The starting design is an antibody Fv set against an ArsR family transcriptional regulator from Leptospira.

Target: MAAQKLDIKKTHLDSTIRGLKAVAHPDRLKILLHLSKKEHSVGELVDALGISQSAASQHLSKMKEAGYLGSKKVSNQVFYSIKDAKFKAFAKSLLQIFSR

Starting design: VH: QVQLVESGGGVVRPGRSLRLSCAASGFTFSGYKMNWVRQAPGKGLEWVAYINYGGAFKYYRDSVKGRFTISRDDSKNTLYLQMNSLRTEDTAVYYCARSSQMRGSGGFRFDAMAVWGLGTTVTVSS VL: DIVMTQSPLSLSVTPGEPASISCRSSQSWFESDEFNDLDWYLQKPGHSPQLLIYLASKRFSGVPDRFSGSGSGTEYTLKISRVEAEDVGVYYCMQELDNKYTFGQGTKLEIK

All structures and binding effects described here come from computation, not experiment. Numbering is sequential along each chain; binder residues carry VH or VL, and unprefixed residues are the target's.

The Fv straddles the target's K38–E39 loop. VH Y50, VH N52 and VH Y59 hydrogen-bond to E39, VH F57 lies against the neighbouring strands, and CDR-H3 reaches the acidic E44 and D47. VL D37 and VL E96 form salt bridges with K37 and K38 respectively, while CDR-L1 aromatics cover L33. Each design below is built on, and compared with, the best so far, called the template.

## Design 1: VH A56V

Q: VH A56, in CDR-H2, touches V74 and makes a backbone hydrogen bond to K72. What does valine do here?

A: Computed binding goes down, so the template stays. The complex cannot be modelled reliably, leaving no contacts to explain the loss, though a branched side chain may crowd the strand.

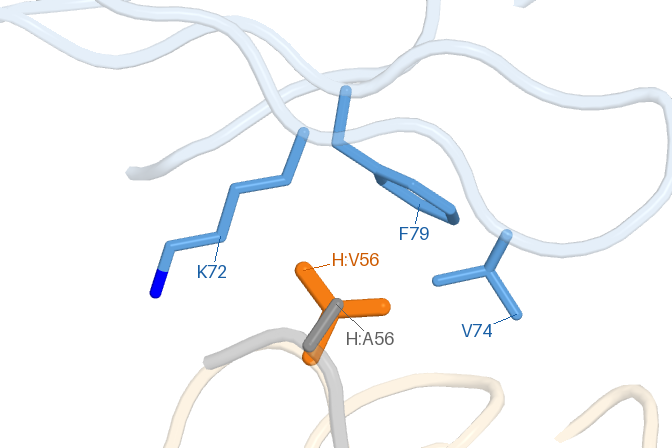
VH A56V, with the old side chain gray, the new one orange, and target K72, V74 and F79 blue. Here and below, any dashes link polar atoms that lie close in one sampled model; the discussion ignores those that don't recur across predictions.

## Design 2: VL D98W

Q: VL D98, in CDR-L3, only grazes K88. How does tryptophan compare?

A: This design is expected to be a stronger binder and becomes the template. The tryptophan rests against S36, A91, K92 and L95, and its backbone hydrogen-bonds to that of S36. Nearby contacts shift too, with CDR-L1 gaining H34. The broad ring probably buries helical surface that aspartate cannot cover.

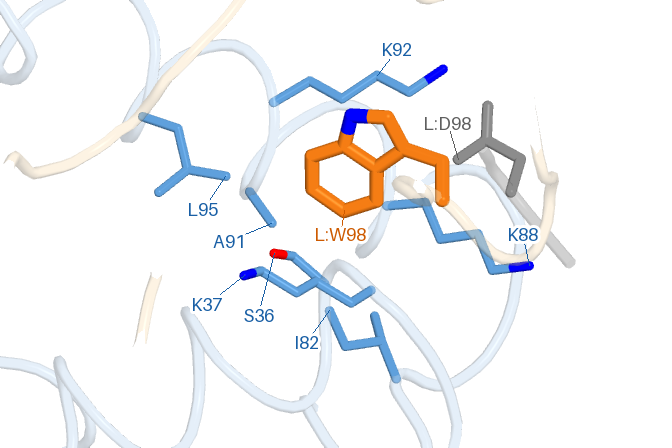
VL D98W among target S36, K88, A91, K92 and L95.

## Design 3: VH A56S

Q: What if VH A56, beside K72 and V74, becomes serine?

A: The substitution is predicted to be tolerated, without gain, and is not kept. The backbone bond to K72 survives while the V74 contact goes. Given the valine result, staying small may matter more than touching V74.

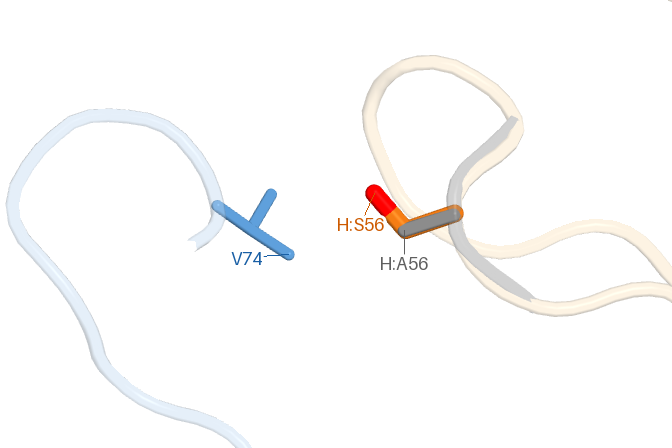
VH A56S beside target V74.

## Design 4: VL S28T

Q: VL S28, in CDR-L1, brushes S99. Does threonine make a difference?

A: Computed binding holds about level, and serine stays. Threonine makes fuller contact with S99 and VH R109 gains E44, but VL L97 loses S36. These small changes may offset one another.

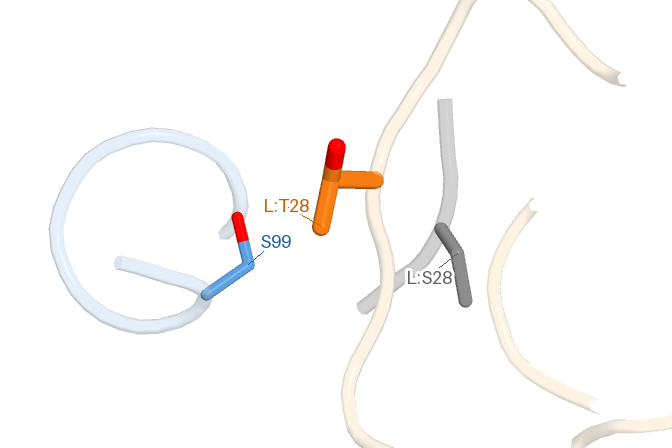
VL S28T beside target S99.

## Design 5: VL E96L and VL Y101E

Q: In CDR-L3, VL E96 lies against K37 and K38, forming a salt bridge with the latter, while VL Y101 now only skims K38. What happens when they become leucine and glutamate?

A: The pair is predicted to be advantageous and enters the template. VL L96 still contacts both lysines, without the salt bridge, and VL E101 scarcely reaches K38. Leucine may suit the lysines' hydrocarbon stems while glutamate keeps a negative charge nearby, but neither substitution can be credited alone.

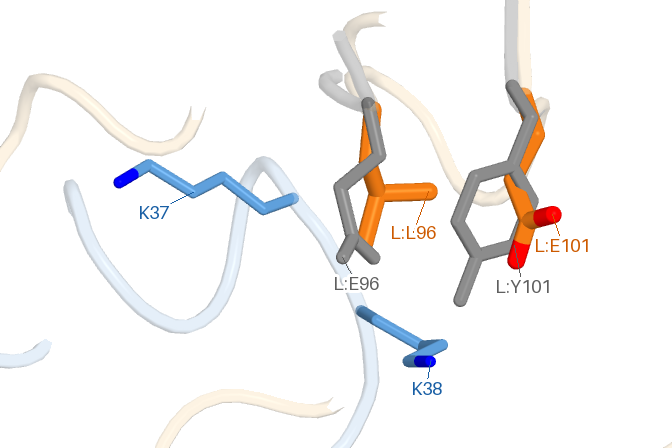
VL E96L and VL Y101E with target K37 and K38.

## Design 6: VL E31W

Q: VL E31, in CDR-L1, has no consistent partner on the target. What comes of placing tryptophan there?

A: Predicted binding is essentially unchanged, so the template stands. Tryptophan meets L29, L33, L95 and F98 and hydrogen-bonds to the L95 backbone. However, VL W29 loses K37 and VL F30 loses L33, suggesting that the new contacts come at its neighbours' expense.

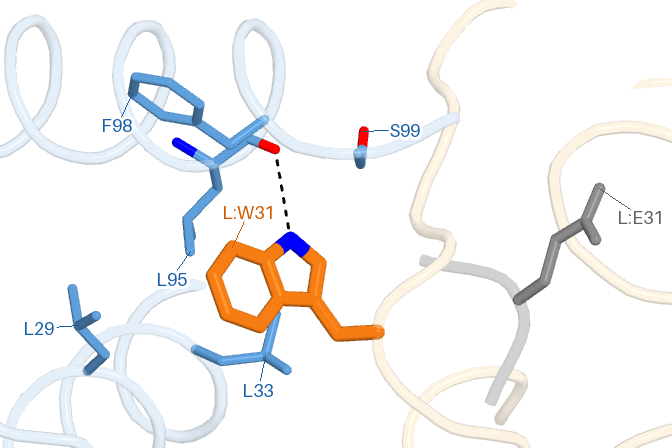
VL E31W near target L29, L33, L95 and F98, with the old binder overlaid on the new pose.

## Design 7: VH Y50F and VL L96I

Q: VH Y50 contacts K38 and hydrogen-bonds to E39, while VL L96 touches K37 and K38. How do phenylalanine and isoleucine fare in their places?

A: Computed binding goes down sharply, and both are discarded. VH F50 still touches K38 and E39 but lacks the hydrogen bond. VL I96 contacts K38 and makes a backbone hydrogen bond to K37. Depriving E39 of a hydroxyl partner is a plausible cause, although isoleucine may also contribute.

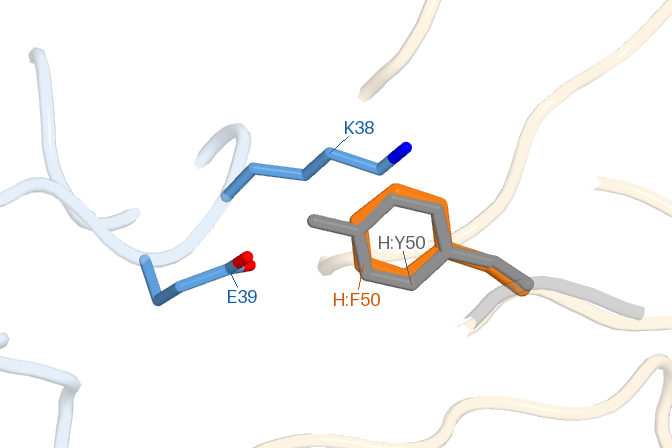
VH Y50F beside target K38 and E39.

## Design 8: VH N52R and VH F108M

Q: VH N52 hydrogen-bonds to E39, and VH F108, in CDR-H3, sits against H34 and A48. What follows from substituting arginine and methionine?

A: The result is expected to be a much weaker binder and is set aside. Methionine keeps both contacts. Arginine forms salt bridges with E39 and E44 but approaches the positive K38. Meanwhile, VH K33 loses its salt bridge to E44, and VH Y50 its bond to E39. Disruption of this polar network may be responsible, though the substitutions are not tested separately.

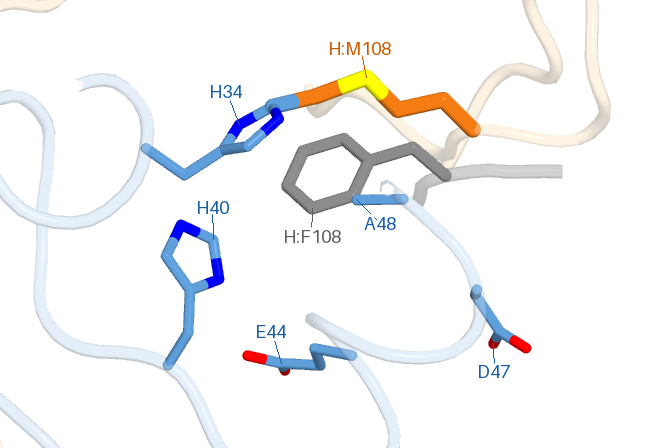
VH F108M with target H34, H40, E44, D47 and A48.

## Design 9: VH R109L

Q: VH R109, in CDR-H3, leans against E44 in the template. What does leucine change?

A: It is predicted to weaken binding, so arginine remains. Leucine leaves E44 and makes only glancing contact with H40. This acidic stretch probably prefers a long, positive side chain.

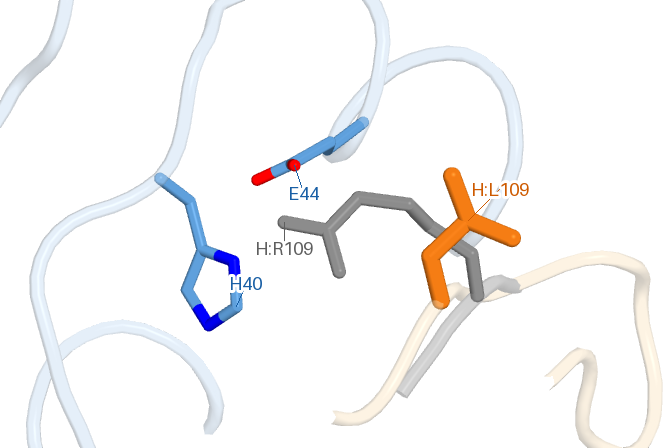
VH R109L near target H40 and E44.

## Design 10: VL E31D

Q: VL E31 makes no lasting contact with the target. Does shortening it to aspartate matter?

A: The substitution is predicted to be neutral and is not adopted. Aspartate finds no regular partner either, consistent with a permissive position at the interface's edge.

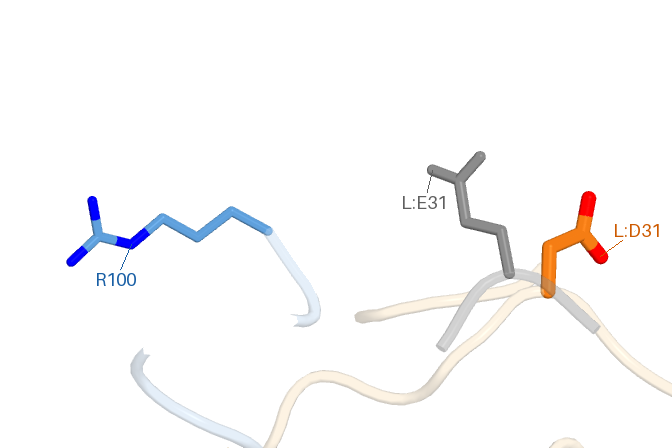
VL E31D with target R100.

## Design 11: VL L97E

Q: VL L97, in CDR-L3, rests against K37. What is the effect of glutamate?

A: It is predicted to be very damaging, and leucine is retained. Glutamate forms a salt bridge with K37, but neighbouring VL W98 loses A91. The ion pair may not repay the cost of stripping water from a carboxylate and disturbing nonpolar packing.

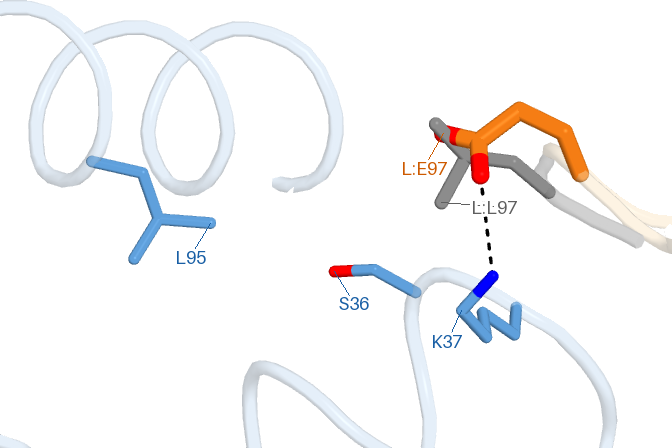
VL L97E with target S36, K37 and L95.

## Design 12: VH R109E

Q: What happens when VH R109, which contacts E44, has its charge reversed?

A: Computed binding goes down, leaving the template as it is. Glutamate has no stable contact, and VH F108 loses H34. Since leucine also falls short, losing arginine seems a better explanation than charge repulsion alone.

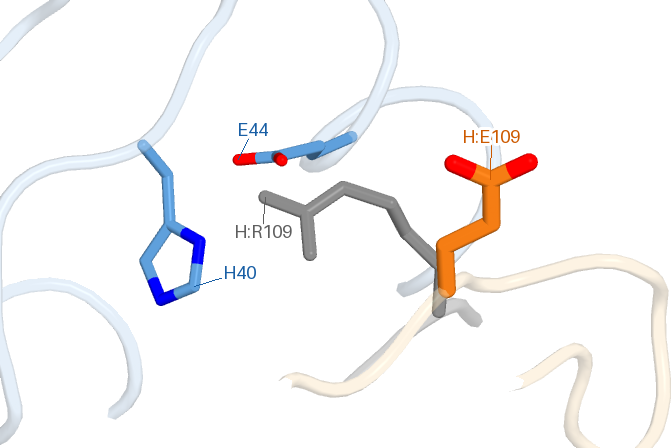
VH R109E near target H40 and E44.

## Design 13: VL W98E

Q: VL W98 shares a backbone hydrogen bond with S36 and lies across K88, A91 and K92. How does glutamate do beside these lysines?

A: A far weaker binder is expected, so tryptophan stays. No dependable binding geometry emerges, so contacts cannot explain the drop. Still, both acids tried here trail tryptophan, suggesting that this patch rewards surface coverage over charge pairing.

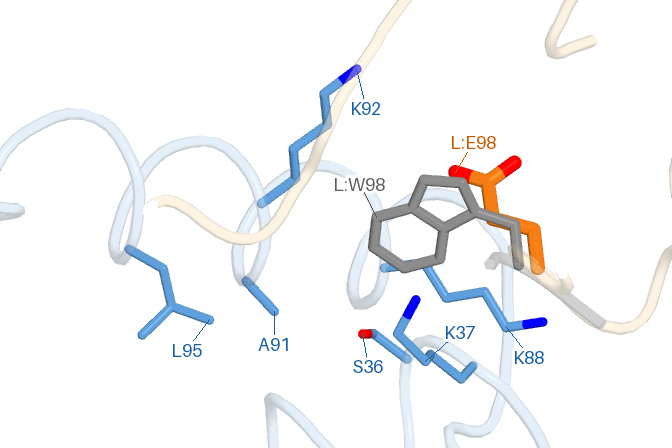
VL W98E among target S36, K88, A91 and K92.

## Design 14: VH F57L

Q: VH F57, in CDR-H2, touches E39, K72 and F79. What does exchanging it for leucine do?

A: The exchange is predicted to weaken binding greatly and is dropped. The Fv's placement becomes too uncertain to read contacts from. Perhaps a flat ring spans these strands in a way that leucine cannot.

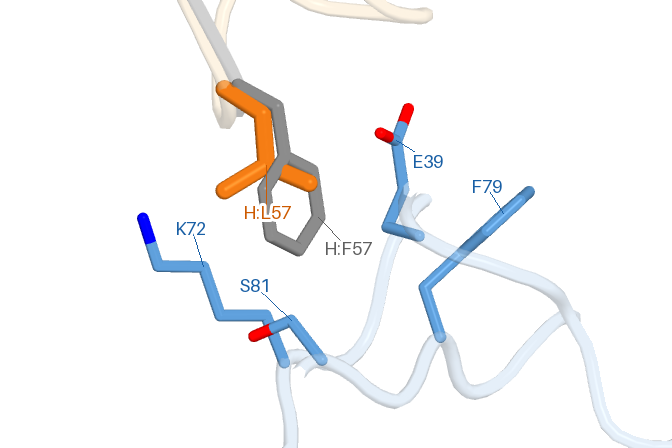
VH F57L near target E39, K72, F79 and S81, with the variant overlaid on the earlier design's pose.

## Design 15: VL F30P

Q: VL F30, in CDR-L1, contacts L33 and S99. How does proline compare?

A: Computed binding goes up, and the substitution is kept. Proline touches L33 and F98, VL S28 settles against S99, and VL Q27 gains a hydrogen bond to the L95 backbone. Proline's restricted backbone may hold the loop in a shape that fits this helix.

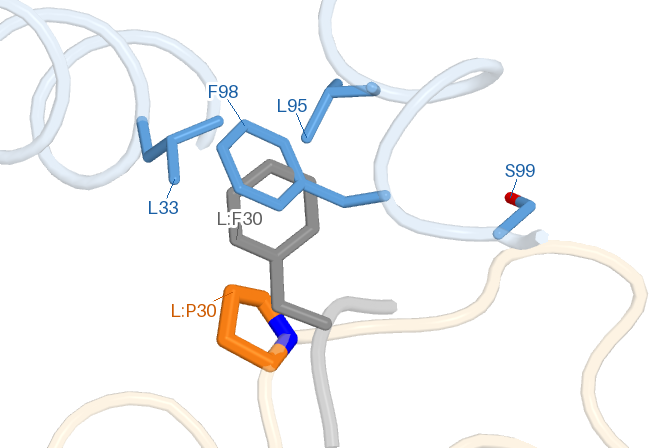
VL F30P with target L33, L95, F98 and S99.

## The final design

Design 15 is the best overall, carrying VL F30P, VL E96L, VL D98W and VL Y101E. It is expected to be a much stronger binder than the start, although its interface is modelled with only moderate confidence.

Final design: VH: QVQLVESGGGVVRPGRSLRLSCAASGFTFSGYKMNWVRQAPGKGLEWVAYINYGGAFKYYRDSVKGRFTISRDDSKNTLYLQMNSLRTEDTAVYYCARSSQMRGSGGFRFDAMAVWGLGTTVTVSS VL: DIVMTQSPLSLSVTPGEPASISCRSSQSWPESDEFNDLDWYLQKPGHSPQLLIYLASKRFSGVPDRFSGSGSGTEYTLKISRVEAEDVGVYYCMQLLWNKETFGQGTKLEIK

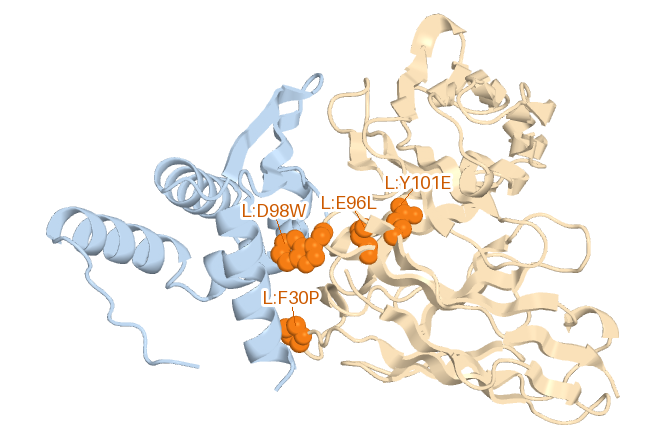
The whole final complex, with the target pale blue, the binder pale orange and side chains that differ from the start as orange spheres.

## What this target wants

On the VH side, the predictions favor keeping the hydrogen bonds from VH Y50, VH N52 and VH Y59 to E39, an aromatic ring at VH 57, a small residue at VH 56, and arginine at VH 109 facing E44 and D47.

On the VL side, they favor tryptophan at VL 98 against the helices, leucine at VL 97 and proline at VL 30. Leucine at VL 96 is favored together with glutamate at VL 101, which forms a salt bridge with K38 in the final model. VL 28 and VL 31 accept the substitutions tried without benefiting.

The predictions argue against acids at VL 97, VL 98 or VH 109, leucine at VH 57 or VH 109, valine at VH 56, and both paired substitutions that disturb the bonds to E39. Overall, they favor covering the target's nonpolar helical surface while preserving that polar network, since a new salt bridge alone does not ensure better computed binding.